Fitting a helix to a small-residue surface on ThiS

A protein surface rich in alanine, glycine and valine poses a chemical problem: it offers few long side chains to grip, and its exposed backbone needs polar partners once water is displaced. The site considered here, on the thiamine biosynthesis protein ThiS from Streptomycetaceae, was such a surface, with charged residues at its edges.

Target sequence: MSASKTASTTGPMTVSVNGEPRQLPGGTTLDLLVAELTPARSGVAAAVNEQVVPRGQWPATPLDDGDRVEVLTAVQGG

Starting minibinder, 90 residues: SNSYSELFKKLAKLFKELMEERGGSKKDYTKMRLYFEALLDLEAEKEEVEEYIIEFNDDSIDVIIFFKTSDEDAIERIYKRVYEKLKKLQ

The predicted pose of the binder on its target:
Amino acid sequence: MSASKTASTTGPMTVSVNGEPRQLPGGTTLDLLVAELTPARSGVAAAVNEQVVPRGQWPATPLDDGDRVEVLTAVQGG
Amino acid sequence: SNSYSELFKKLAKLFKELMEERGGSKKDYTKMRLYFEALLDLEAEKEEVEEYIIEFNDDSIDVIIFFKTSDEDAIERIYKRVYEKLKKLQ
Repeated sequence: MSASKTASTTGPMTVSVNGEPRQLPGGTTLDLLVAELTPARSGVAAAVNEQVVPRGQWPATPLDDGDRVEVLTAVQGG
Repeated sequence: SNSYSELFKKLAKLFKELMEERGGSKKDYTKMRLYFEALLDLEAEKEEVEEYIIEFNDDSIDVIIFFKTSDEDAIERIYKRVYEKLKKLQ
């Protein structure tokens, strides 16, 4: 009996972040994910499924289960 | 009045040359685009230029940048810093 066919969009999802699996709440957008990954306010770029997403579009970029996210910072910390 | 337009053209040309030198793998293109975006993000913030639009042309690996500021000196400083850092990758 399959009873959970439509729950994936509201439950937790798993994405790949720089090659590492990471579980996120359903509905998480790219800006929220980046904020969890780095405190840097600038010098940050991100791509989803090999498509670079400009910073201004991060809040309007919802993530889905299985997405491949890459985040890069230009500023090297210690 | 076209000086910063020329600066954008030089930056786009350098980026295209770097992408061509490194070969055509999709992962290499994505990493170089991310590095370029991160550099622009950093250098624009240093000049308090919060808004710009960047477009990558999928067919020619060209970059078009529109800074939403009238401060031409800030744009020139952004261009020079990004250009210098990209040249070091050659």

All structures and effects on binding came from computational prediction, and none was measured. The binder met the target through its second helix, which ran from T30 near the target's E50, across a nonpolar patch, to E45 beside the target's S42. Each round mutated the best design so far, called the reference, and was compared with it. Mutations always refer to the binder, and target residues are identified as such.

The first round made T30→Y, replacing a threonine that lay against the target's E50. The mutation was predicted to leave binding much as it was, and it was not kept. The tyrosine also reached the target's A47 and E70, but the binder's L34 lost the target's A47 and A38 lost the target's V44, so gains and losses may have cancelled.

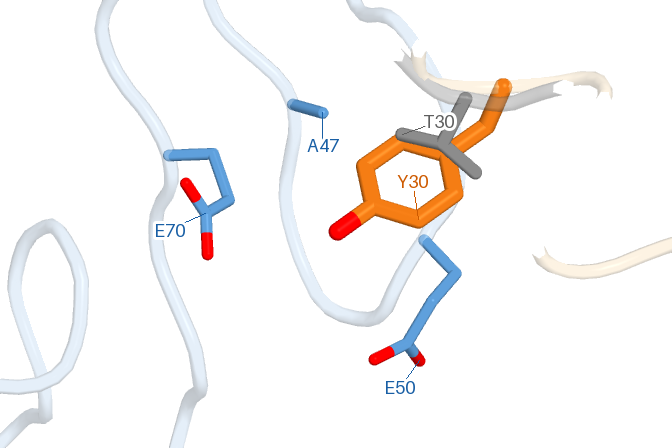
T30→Y beside the target's A47, E50 and E70, with the old side chain gray, the new one orange and target residues blue. In every panel, a dashed line is a polar contact in that particular model; the text goes by what most predictions agree on, which may be fewer bonds.

Next came D41→N. The aspartate sat against the target's S42 and G43, hydrogen-bonded to the backbone of its G43 and V44, and formed a salt bridge with its R55. The variant was predicted to bind far less tightly than the reference and was dropped. It could not be placed reliably on the target. Asparagine is nearly the same size but neutral, which suggested that the charge mattered.

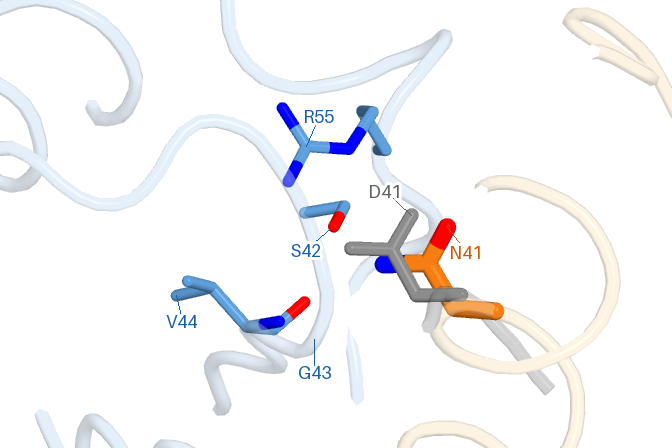
D41→N laid onto the reference pose, with the target's S42, G43, V44 and R55.

A38→V/E45→D changed an alanine resting on the target's V44 and A74 and the glutamate beside its S42. With these mutations, modelled binding was severely compromised, and the reference stayed. No dependable complex emerged. A branched valine may have crowded the alanine's space, or the shorter acid may have fallen short of the serine.

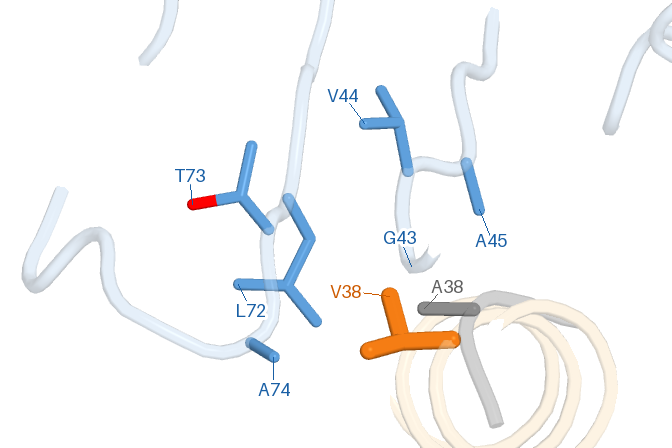
A38→V, with the target's G43 to A45 and L72 to A74.

L34→W replaced a leucine nestled among the target's A45, A46, A47, V52 and L72. With tryptophan in place, the binder was expected to bind far worse, so the leucine remained. The variant found no convincing position, probably because the large, rigid ring did not fit the space that leucine filled.

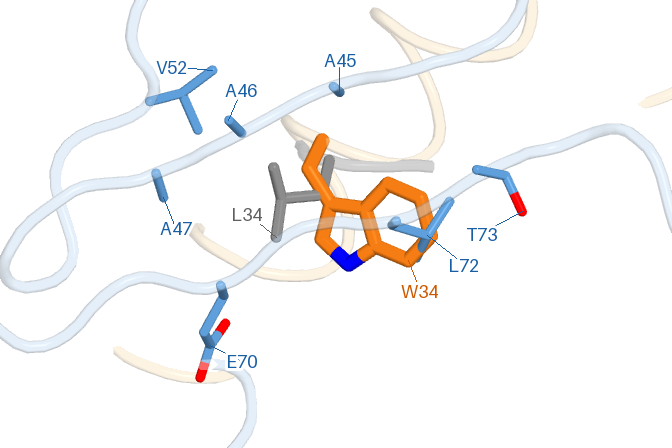
L34→W laid onto the reference pose, with target residues including A45, A47, V52 and L72.

T30→V/E45→A altered residues touching the target's E50 and S42, respectively. The pair greatly weakened predicted binding and was discarded. The arrangement of the complex became uncertain. Both mutations removed a polar group from an end of the interface, and this round could not separate their effects.

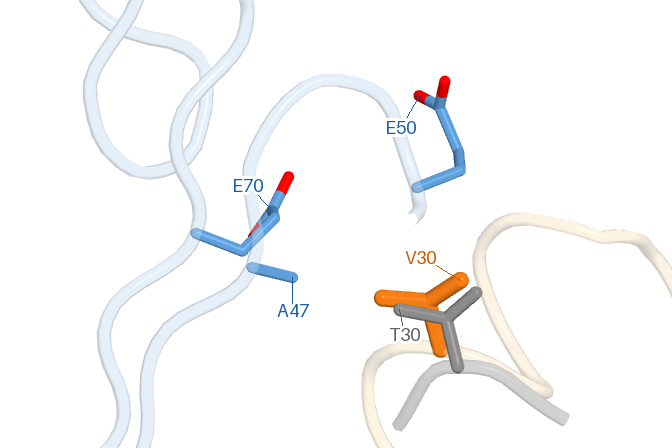
T30→V, with the target's A47, E50 and E70.

D41→E returned to the aspartate that engaged the target's R55 and the backbone of its G43 and V44. This variant was computed to bind far less tightly, and it was set aside. Its placement was unreliable even though the charge was preserved. An extra methylene presumably moved the carboxylate out of position, so together with the asparagine result this implied a need for both charge and exact length.

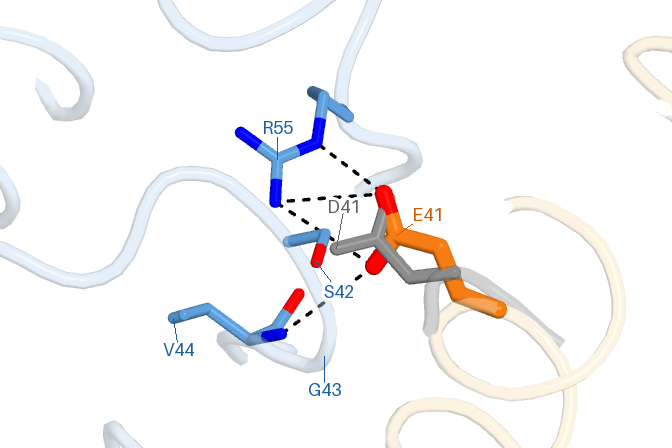
D41→E, with the target's S42, G43, V44 and R55.

E37→Y/L42→F replaced a glutamate that only grazed the target's A45 and V52 and a leucine that met its V75. Predicted binding improved, and the variant became the reference. Y37 lay against the target's A45, V52 and P54, while F42 touched its G43 and V75; the binder's R33 eased away from the target's V52. Aromatic rings may have covered these nonpolar surfaces better, although neither mutation could be credited alone.

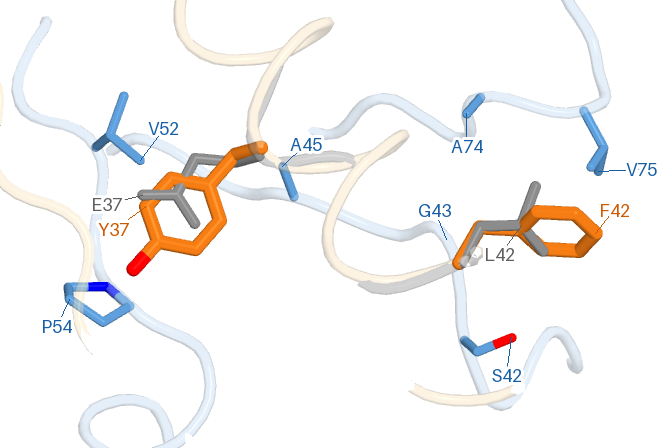
E37→Y/L42→F, with target residues including G43, A45, V52, P54 and V75.

L34→I/A38→G followed. In this reference L34 touched the target's E70 as well as its earlier partners, and A38 rested on the target's A74. With both mutations in place, the model indicated far worse binding, and they were not kept. There was no trustworthy structure to inspect. Isoleucine branches closer to the backbone than leucine, while glycine removes a methyl group and tends to loosen helices, so either could have been responsible.

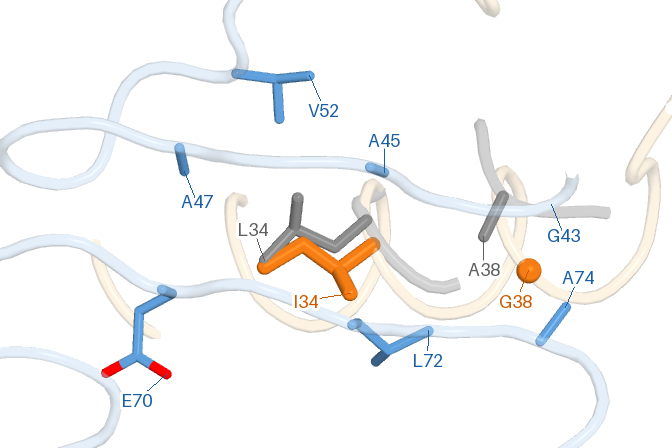
L34→I/A38→G laid onto the reference pose, with target residues including A45, A47, V52, L72 and A74.

L34→R/E45→L changed the leucine on the nonpolar patch and the glutamate at the target's S42. The mutations were predicted to weaken binding sharply and were dropped. The binder no longer settled into a clear position. Burying arginine among alanines and valine would be costly, and leucine could not offer the serine a polar partner.

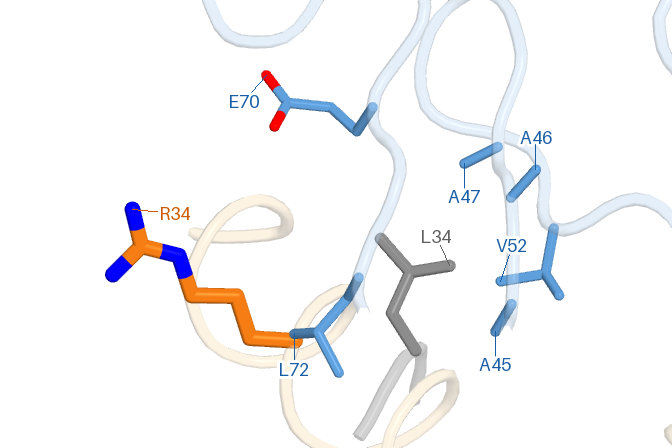
L34→R laid onto the reference pose, with the target's A45 to A47, V52, E70 and L72.

A38→D/E45→I replaced the residues touching the target's A74 and S42. The variant was expected to bind far less tightly than the reference, which was retained. Its binding mode was unresolved. A carboxylate in the alanine's nonpolar surroundings was one plausible cause, and the loss of E45 was another.

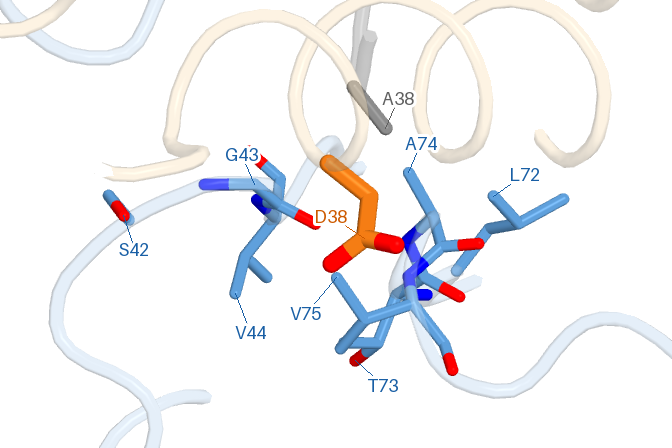
A38→D laid onto the reference pose, with target residues including V44, L72 and A74.

L34→W/E45→N again altered the contacts with the nonpolar patch and the target's S42. Computed binding was badly compromised, and the pair was discarded. No credible complex formed. Tryptophan alone had done the same in the starting design, so little could be learned about the asparagine.

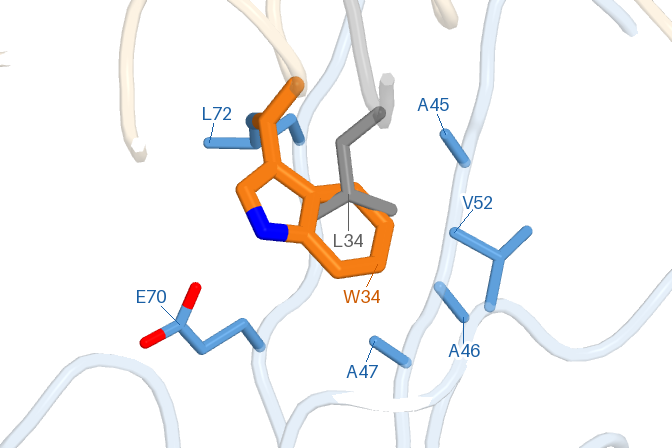
L34→W, with the target's A45 to A47, V52, E70 and L72.

I64→N/K85→A changed residues in the binder's second strand and third helix, neither in sustained contact with the target. With these in place, the binder was predicted to bind better, and it became the reference. The new residues made no lasting target contact either. An indirect effect through the binder's fold was possible, but the contacts did not explain the gain.

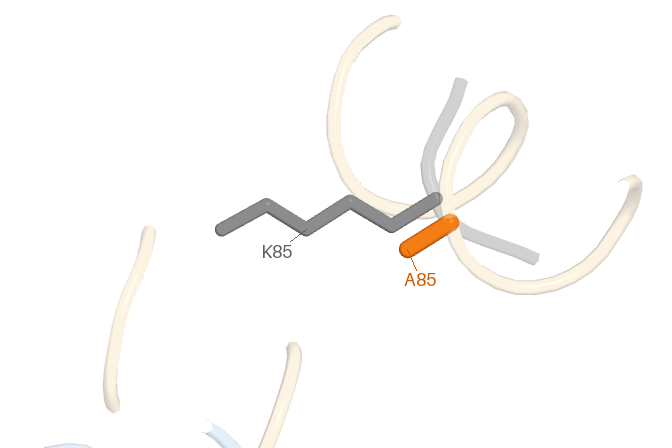
K85→A, with no target residue near enough to be drawn.

A38→R replaced the alanine, which in this reference touched the target's V44 and A74. The mutation weakened modelled binding and was not kept. Arginine met the target's G43, L72 and T73 instead, and the binder's Y37 gained a hydrogen bond to the backbone of the target's R55. However, the binder's Y35 and L39 lost the target's A74, and F42 lost its contact with the target's V75. The long side chain seemed to find room only by disturbing its neighbors.

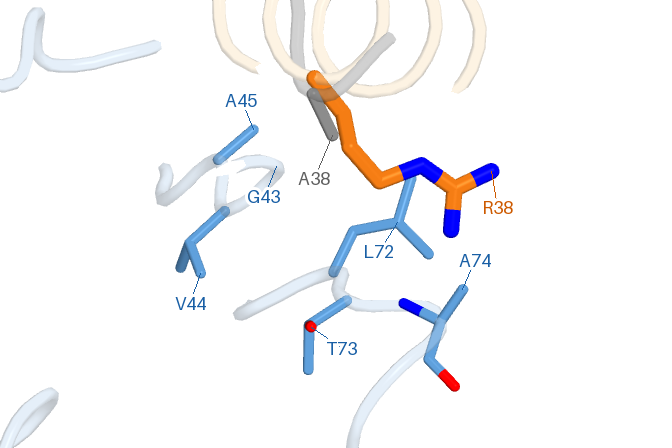
A38→R, with the target's G43 to A45 and L72 to A74.

R33→L replaced an arginine that merely brushed the target's V52. The variant was predicted to bind more tightly and was adopted as the reference. Leucine sat firmly against that valine, although the binder's Y37 lost the target's A45 and P54, and L39 lost the target's A74. A compact hydrocarbon side chain probably suited valine better than a flexible, charged one.

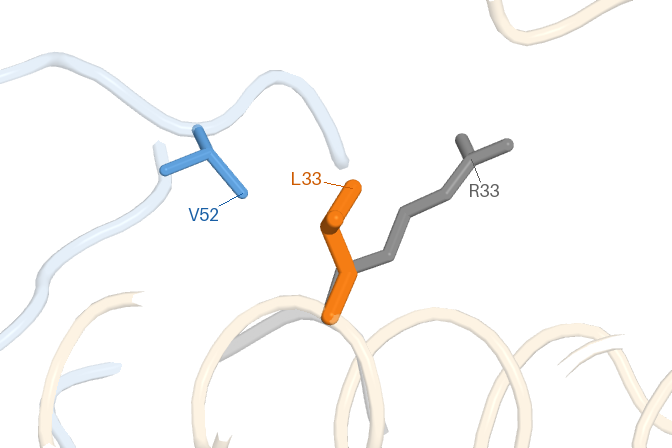
R33→L beside the target's V52.

D28→Q/T30→V changed an aspartate with no persistent target contact and a threonine now only skimming the target's E50. Predicted binding was essentially untouched, and the reference stood. Q28 stayed clear of the target, V30 met the target's E50, and the binder's L39 and F42 regained the target's A74 and V75, respectively. Tolerance of valine here pointed to E45→A as the likelier cause of the earlier T30→V/E45→A loss, though the backgrounds differed.

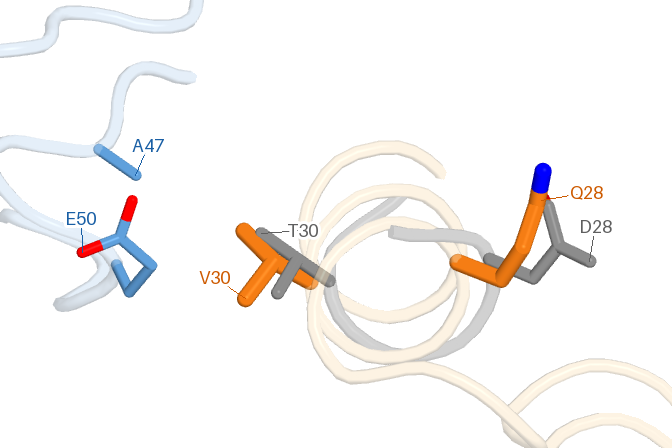
D28→Q/T30→V, with the target's A47 and E50.

F36→L/E45→D replaced a phenylalanine that did not consistently touch the target and the glutamate at the target's S42. With this pair, the binder was computed to bind far worse, and the mutations were dropped. Neither new residue held a target contact. The binder's K46 came close to the target's similarly charged R55, K26 and A38 lost the target's E50 and V44, respectively, and T30 gained the target's E50. Shortening the acid may have unseated this end of the helix, but F36→L could also have altered the fold.

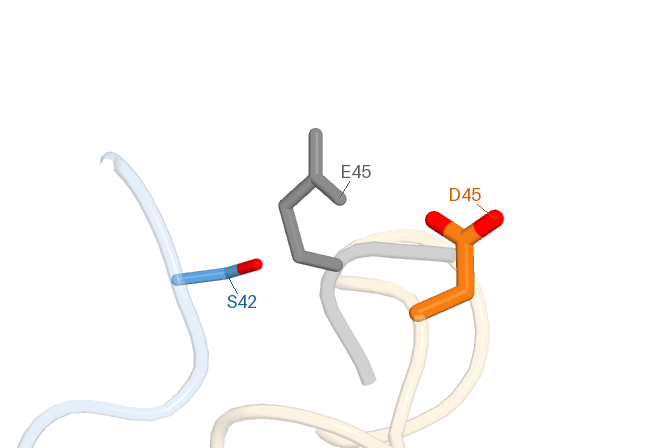
E45→D beside the target's S42.

F42→L restored the original leucine where phenylalanine now touched the target's G43. The mutation left predicted binding about the same, and phenylalanine was retained. Leucine made the same contact, so the ring appeared dispensable here. This hinted that E37→Y had supplied the earlier paired gain, although it was never tried alone.

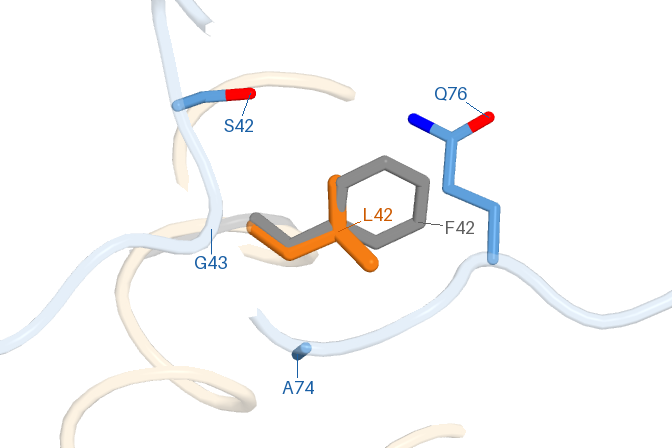
F42→L, with the target's S42, G43, A74 and Q76.

F42→L/I53→R combined that change beside the target's G43 with one at a first-strand isoleucine lacking regular target contact. The variant was expected to bind about as tightly as the reference and was not adopted. L42 again met the target's G43, while R53 remained away from the interface, consistent with its having little effect.

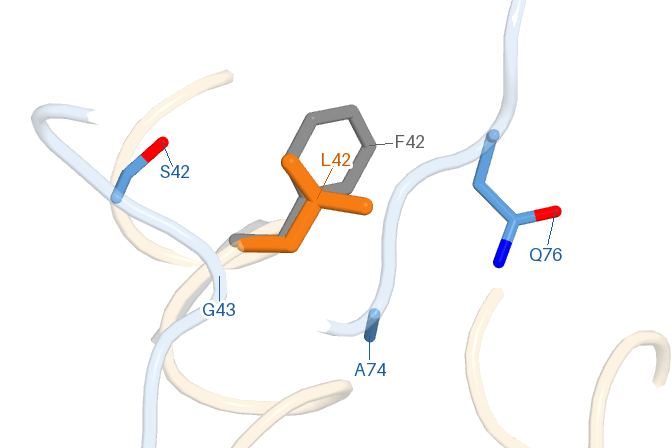
F42→L in the F42→L/I53→R variant, with the target's S42, G43, A74 and Q76.

K31→R/S60→T changed a lysine in faint contact with the target's L72 and a loop serine outside the interface. Modelled binding was compromised, and the pair was not kept. R31 formed a salt bridge with the target's E70, while T60 made no sustained contact. These contacts did not account for the decline, though exposed salt bridges often gain little because both charges must shed water.

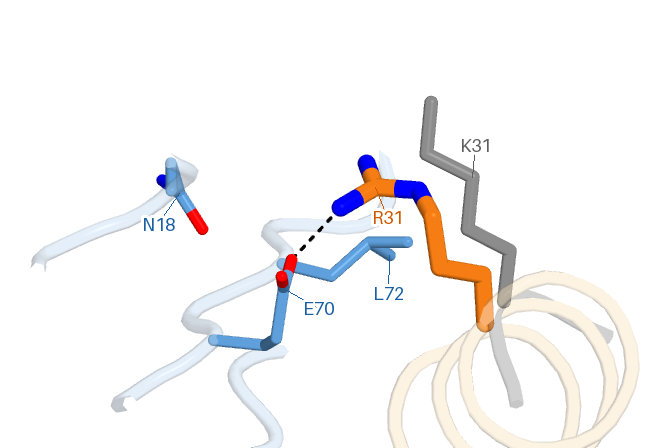
K31→R, with the target's N18, E70 and L72.

The best design overall was the reference established by R33→L, carrying R33→L/E37→Y/L42→F/I64→N/K85→A. It was predicted to bind far better than the starting design, with a confidently modelled interface.

Final sequence: SNSYSELFKKLAKLFKELMEERGGSKKDYTKMLLYFYALLDFEAEKEEVEEYIIEFNDDSIDVNIFFKTSDEDAIERIYKRVYEALKKLQ

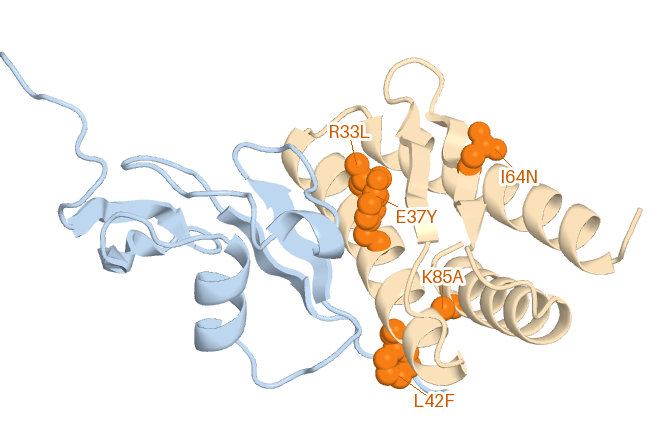
The final complex, with the target pale blue, the binder pale orange and side chains that differ from the start as orange spheres.

For this target, the predictions favored a helix with a close-fitting nonpolar center and a precisely placed acid. Binder position 34 called for leucine against the target's A45 to A47, V52 and L72, and position 38 for alanine against the target's V44 and A74. Position 41 called for aspartate, reaching the target's R55 and the backbone of its G43 and V44. Glutamate at binder position 45, beside the target's S42, also looked worth keeping: every variant that replaced it fared far worse, though each carried a second mutation.

Around that center, the predictions favored leucine at binder position 33 and, less certainly, tyrosine at 37, both covering the target's V52. Position 42 accepted leucine or phenylalanine, and position 30 tolerated several side chains. They argued against bulk or charge at binder positions 34 and 38, against neutralizing or lengthening D41, and against assuming that an added contact or salt bridge would improve binding.